An arginine on one of the target's helices stood out at this site: it faced two acids, a valine and another arginine of the starting minibinder. The target was gluconokinase from Marinagarivorans. Every structure and binding effect described here, however plausible, was computed rather than measured.

Target sequence: MPVFDTAALSVEPQQVDPQMTQPYLIISMGVSGSGKSTVAQMLSDKFKLPFLEADDFHSAENKAHMAEGKALTDEMREPWIASICEKIKSDGKSCVLAYSGLRRSHRQKFRELGFRTLFLYLNGSKELIAQRMSERAGHFMPVSLLDSQFASMDAPQDEPDMVLVSIDATVPEIVDSATKITSDFIAKH

Starting binder: MTREELERRFDRAADRLADRQPALRENVRELREIFSSRPGDAELERAERIMESMYAHFEKTEFFDESFDSLDEVVVLSEAIVEARKQRR

That arginine was R136. The binder's fourth helix ran past it and also reached the target's S32 and K36, while its first helix met the target's E53, D55, D56 and K63. Each round mutated the incumbent, meaning the best binder so far.

Round 1 put R9Y/F64P into the binder, likely making it poorer than the start, which stayed. Position 9 stopped confronting the target's R136 with a like charge and settled against Q41, while loop position 64 moved from the target's S152 to A71. The binder's D72 lost its salt bridge to R136, possibly outweighing any relief from repulsion.

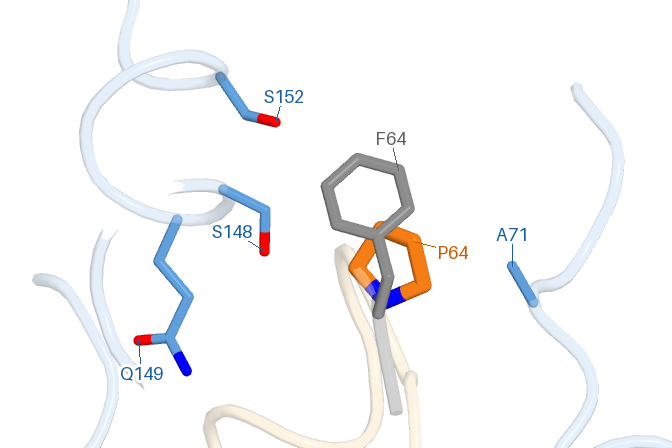
F64P near A71, S148, Q149 and S152, with the old side chain gray, the new one orange and target residues blue. Throughout, dashed lines are the polar contacts of just the one model drawn; the text counts only contacts that most of the models share.

In round 2, the Y55F/V76D variant was predicted to bind better than the incumbent, and replaced it. V76 had only grazed the target's R136; aspartate formed a salt bridge there, although the binder's D72 gave up its own. F55 kept tyrosine's packing against the target's H139 and M141, so that contact apparently needed no hydroxyl. The binder's S78 also gained a hydrogen bond to the target backbone at A137.

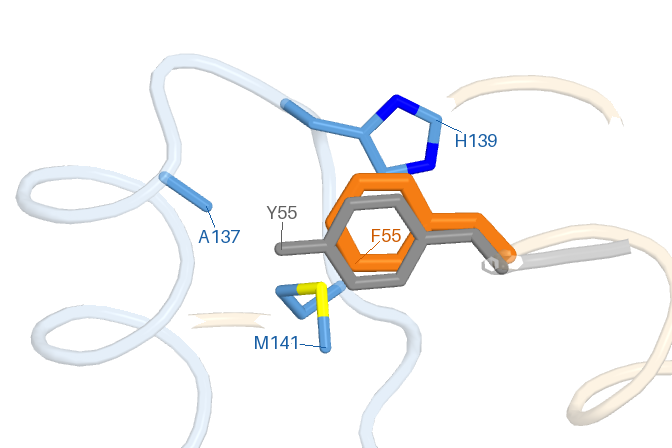
Y55F beside the target's A137, H139 and M141.

Judged against the incumbent, R9E/F55Y in round 3 conferred greatly diminished predicted binding and was dropped. The complex could not be modelled reliably, leaving no contacts to interpret. Tyrosine had already been accommodated at position 55, which cast suspicion on R9E without isolating it.

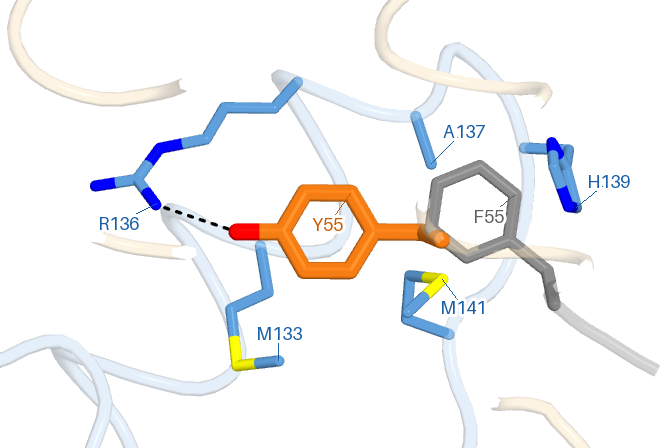
F55Y with the target's M133, R136, H139 and M141.

Round 4 brought F58M/E59S, and the computed outcome was an improvement, so both were kept. On the third helix, position 58 remained at the fringe of the target's L145, while position 59 exchanged packing against P142 for a glancing contact with L145. These sparse contacts did not explain the gain.

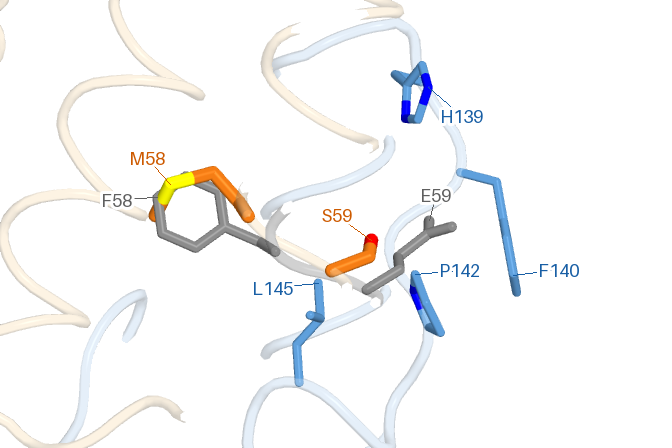
F58M/E59S near the target's H139, F140, P142 and L145.

For S59E/D69E in round 5, the predicted consequence was a loss of binding, and the incumbent stood. The restored E59 hydrogen-bonded to the target's S144 and rested on L145. E69 kept the salt bridge to the target's K36, but stayed near E53 and pressed against D55. A longer acid may have fitted poorly among those acids, though this round also undid half of the previous change.

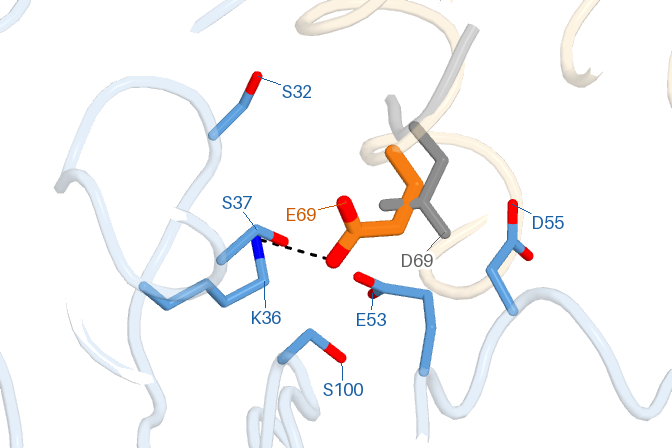
D69E among the target's S32, K36, E53 and D55.

With R12D/M58L, round 6 gave what was likely a far poorer binder, and it was discarded. R12 had paired with the target's E53, whereas aspartate found no lasting partner; L58, like methionine, only brushed the target's L145. The binder's E66 also lost its salt bridge to R77. Reversing a charge beside an acidic patch plausibly turned attraction into repulsion.

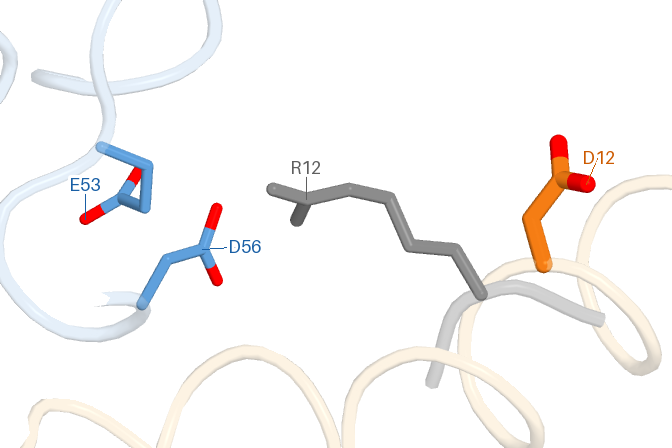
R12D beside the target's E53 and D56.

Next to the incumbent, the F63W/S67K variant of round 7 bound worse in the prediction and was set aside. Tryptophan made fuller contact with the target's L145, but lysine lost serine's light touch on M66 and found nothing steady instead. The binder's D69 lost its salt bridge to K36, a cost the added packing perhaps could not repay.

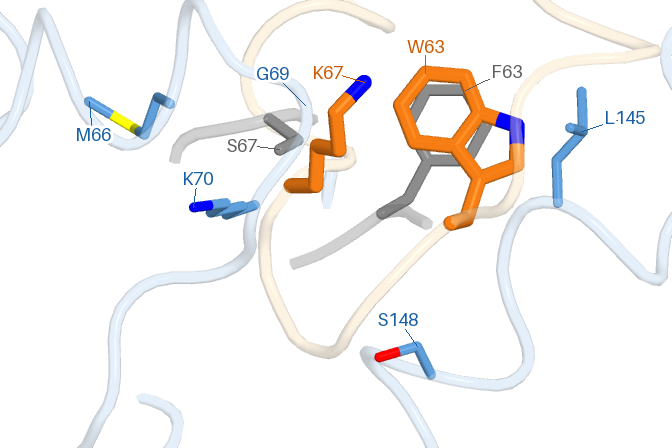
F63W/S67K with the target's M66, G69, K70 and L145.

In round 8, D65L/F68S sharply diminished modelled binding and was rejected. Leucine lay against the target's L102, Q149 and S152, but could not replace aspartate's salt bridge to R77. S68 hydrogen-bonded to the target's S32 and K36, where phenylalanine had only skimmed S32. The lost charge pair was a plausible cause, although contacts along the binder's third helix shifted too.

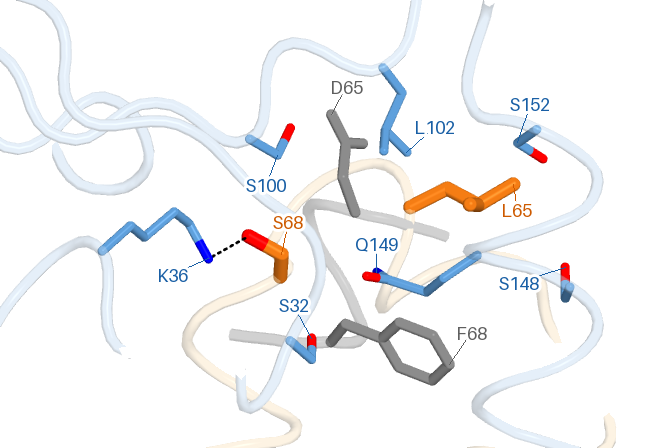
D65L/F68S among the target's S32, K36, L102, Q149 and S152.

The change in round 9 was D72Y/E79Y, and the predicted outcome was a steep decline, so neither was kept. D72 had sat against the target's S32 and hydrogen-bonded to the backbone of G33, while E79 had paired with R136. No trustworthy arrangement emerged for the variant. Two bulky, neutral rings presumably could not stand in for the acids.

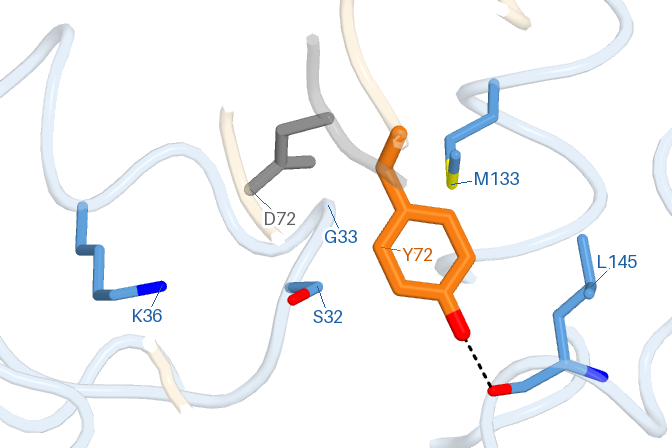
D72Y near the target's S32, G33, K36 and M133.

Round 10 tried R16K/V82L, with a large computed loss in binding as its consequence; the incumbent remained. R16 had bridged the target's D55 and D56, while V82 hardly reached R136, A137 and G138. Again the binder could not be placed with confidence. Lysine may have been unable to span two acids as arginine's broad guanidinium group did.

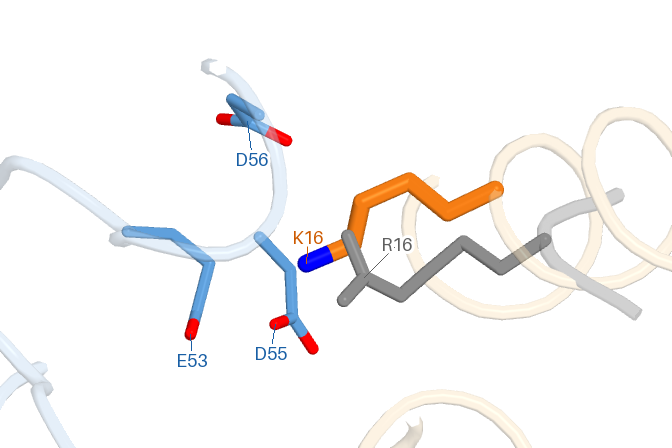
R16K beside the target's E53, D55 and D56.

D11L/S67V, in round 11, likely made a poorer binder and was not carried forward. Position 11 had no stable target contact before or after. Whereas S67 had merely brushed the target's M66, valine nestled among H58, L72, R77 and W80, with a backbone hydrogen bond to H58. The richer contacts left the decline unexplained.

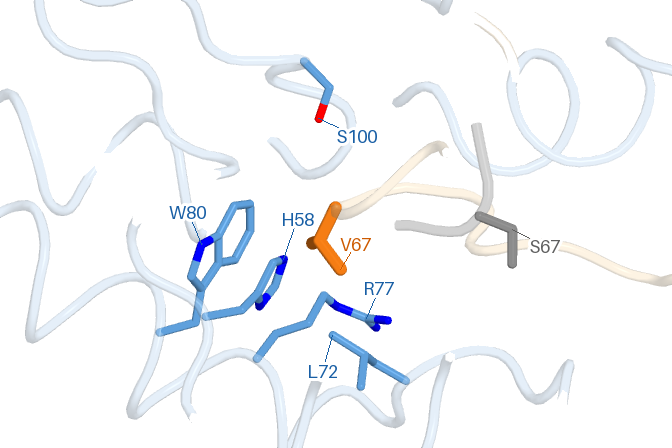
S67V with the target's H58, L72, R77 and W80, the old binder laid onto the new pose.

The E73Y/V82L variant of round 12 was expected to bind better, and became the incumbent. E73 had held a negative charge near the target's D55; tyrosine offered a hydrogen bond instead, plausibly converting repulsion into attraction. L82 stayed as peripheral as valine, and its acceptance here pointed to R16K as the likelier problem in round 10. The binder's R12 lost its bridge to E53, so that pair appeared dispensable.

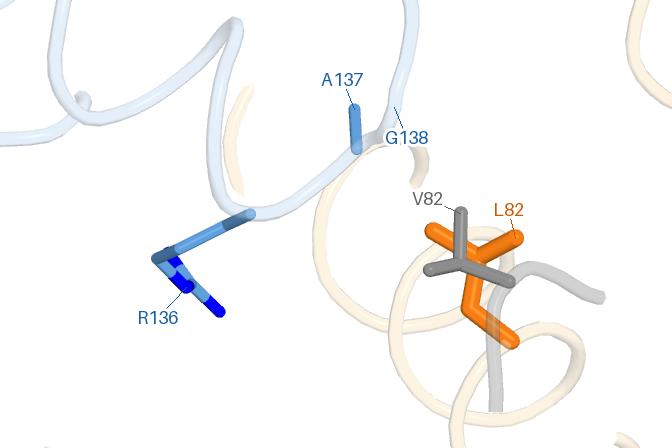
V82L near the target's R136, A137 and G138.

Judged against this incumbent, R20H/E66H in round 13 conferred no clear change in predicted binding and was not adopted. The histidines gave up salt bridges to the target's D55 and R77, respectively, but retained the backbone hydrogen bonds involving D55 and S100, along with packing against K63, R77 and L102. Fit may have mattered more than charge at these two positions.

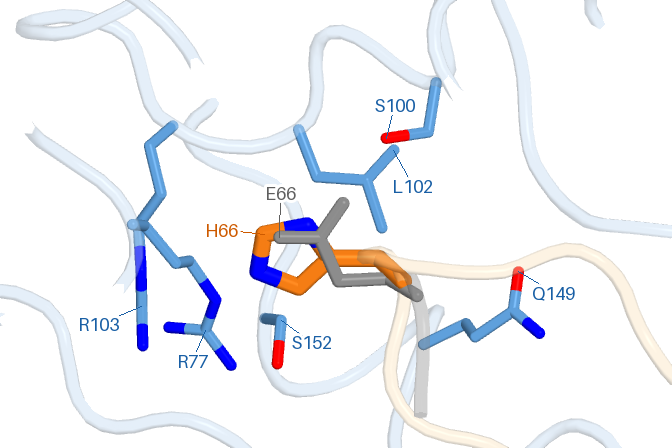
E66H among the target's R77, S100, L102 and S152.

Round 14 introduced E62D/D72F, and modelled binding fell steeply, leaving the incumbent in place. Position 62 remained marginal, near the target's G69. Phenylalanine leaned on the target's G33 and M133, but sacrificed aspartate's hydrogen bond to the G33 backbone and its salt bridge to K36. Together with round 9, this suggested that the spot suited a small acid far better than an aromatic ring.

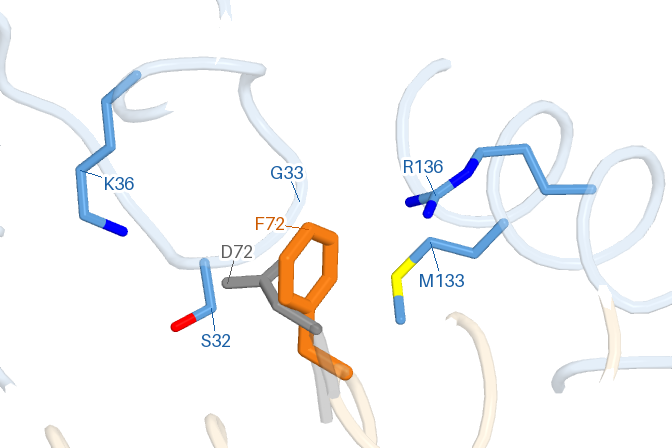
D72F beside the target's S32, G33, K36 and M133.

For D19Q/E66S in round 15, the consequence was a loss of predicted binding, and both were dropped. Glutamine still touched the target's K63, but without the salt bridge. Serine contacted the target's L72, abandoning glutamate's network with R77, S100, L102 and Q149. Since histidine had been tolerated at position 66, serine may have been too small, or the missing charge at 19 may have been responsible.

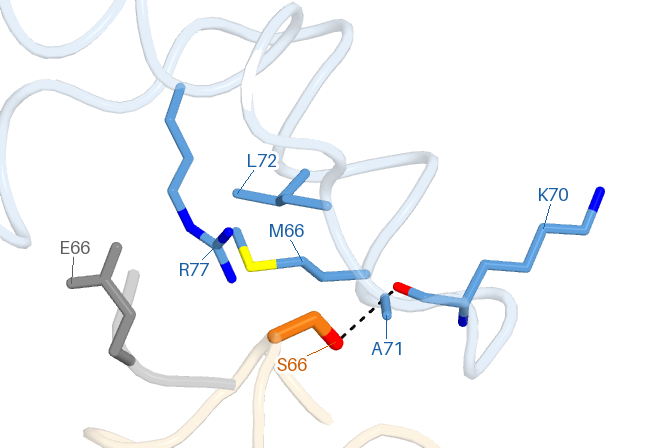
E66S near the target's M66, L72 and R77, the old binder laid onto the new pose.

R16P/F68M, in round 16, likely gave a poorer binder than the incumbent, which stayed. Proline lost arginine's salt bridge to the target's D56 and scarcely reached D55; lacking a backbone amide hydrogen, it may also have disturbed the first helix. Methionine left phenylalanine's seat against the target's H58, M66 and L72 for faint contacts with S32 and Q149.

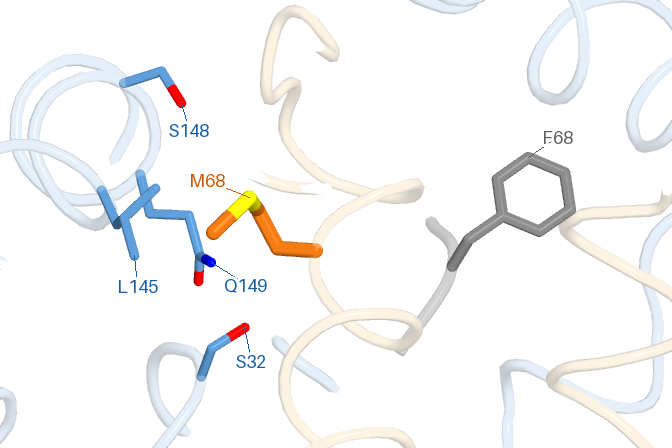
F68M with the target's S32, L145 and Q149, the old binder laid onto the new pose.

Next to the incumbent, the F64P/F68A variant of round 17 was predicted to bind better, and was kept. Position 64 moved from the target's L145 and Q149 to G69, K70 and A71. Alanine surrendered the ring's packing but touched the target's Q149 and made a backbone hydrogen bond to S32. The binder's D65 and D69 gained hydrogen bonds to S148 and S32, respectively, suggesting that the whole segment had resettled. F64P had accompanied a decline in round 1, so its value could not be judged apart from its partner mutation and background.

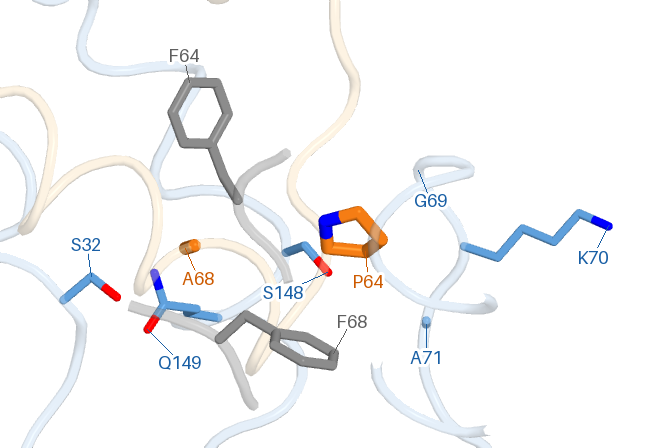
F64P/F68A among the target's S32, G69, K70, A71 and Q149, the old binder laid onto the new pose.

This design was the best overall, with a confidently modelled interface and far better predicted binding than the start. It carried Y55F/F58M/E59S/F64P/F68A/E73Y/V76D/V82L.

Final binder: MTREELERRFDRAADRLADRQPALRENVRELREIFSSRPGDAELERAERIMESMFAHMSKTEFPDESADSLDYVVDLSEAILEARKQRR

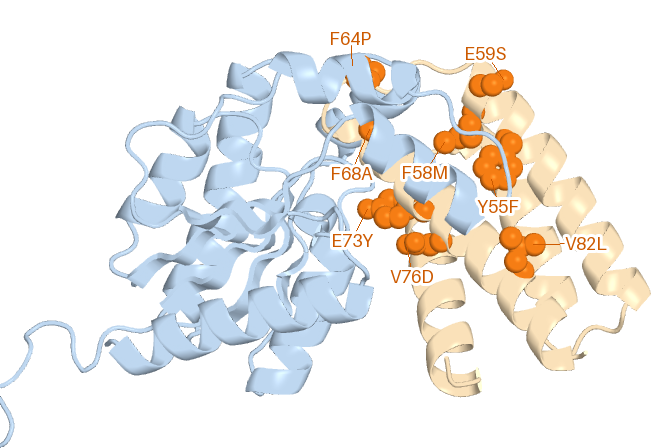
The whole final complex, with the target pale blue, the binder pale orange and side chains that differ from the start as orange spheres.

The predictions favored a binder whose fourth helix and preceding loop presented acids to the target's basic residues: D65 and E66 to R77, the short D69 and D72 to K36 and the S32 loop, and D76 and E79 to R136. On the first helix, they favored R16 and R20 facing the target's D56 and D55, and D19 facing K63. A neutral hydrogen-bond donor at binder position 73 suited the target's D55, while the binder's F55, L71 and V75 supplied nonpolar packing around M141, L145 and M133. Proline at 64 with alanine at 68 was favored as a pair, and histidines at 20 and 66 were tolerated.

Because mutations always came in pairs, lessons about single positions remained inferences. Within that limit, the predictions argued against acids at binder positions 9 and 12, replacing R16, lengthening D69, enlarging S67, and trading D65, D72 or E79 for uncharged bulk.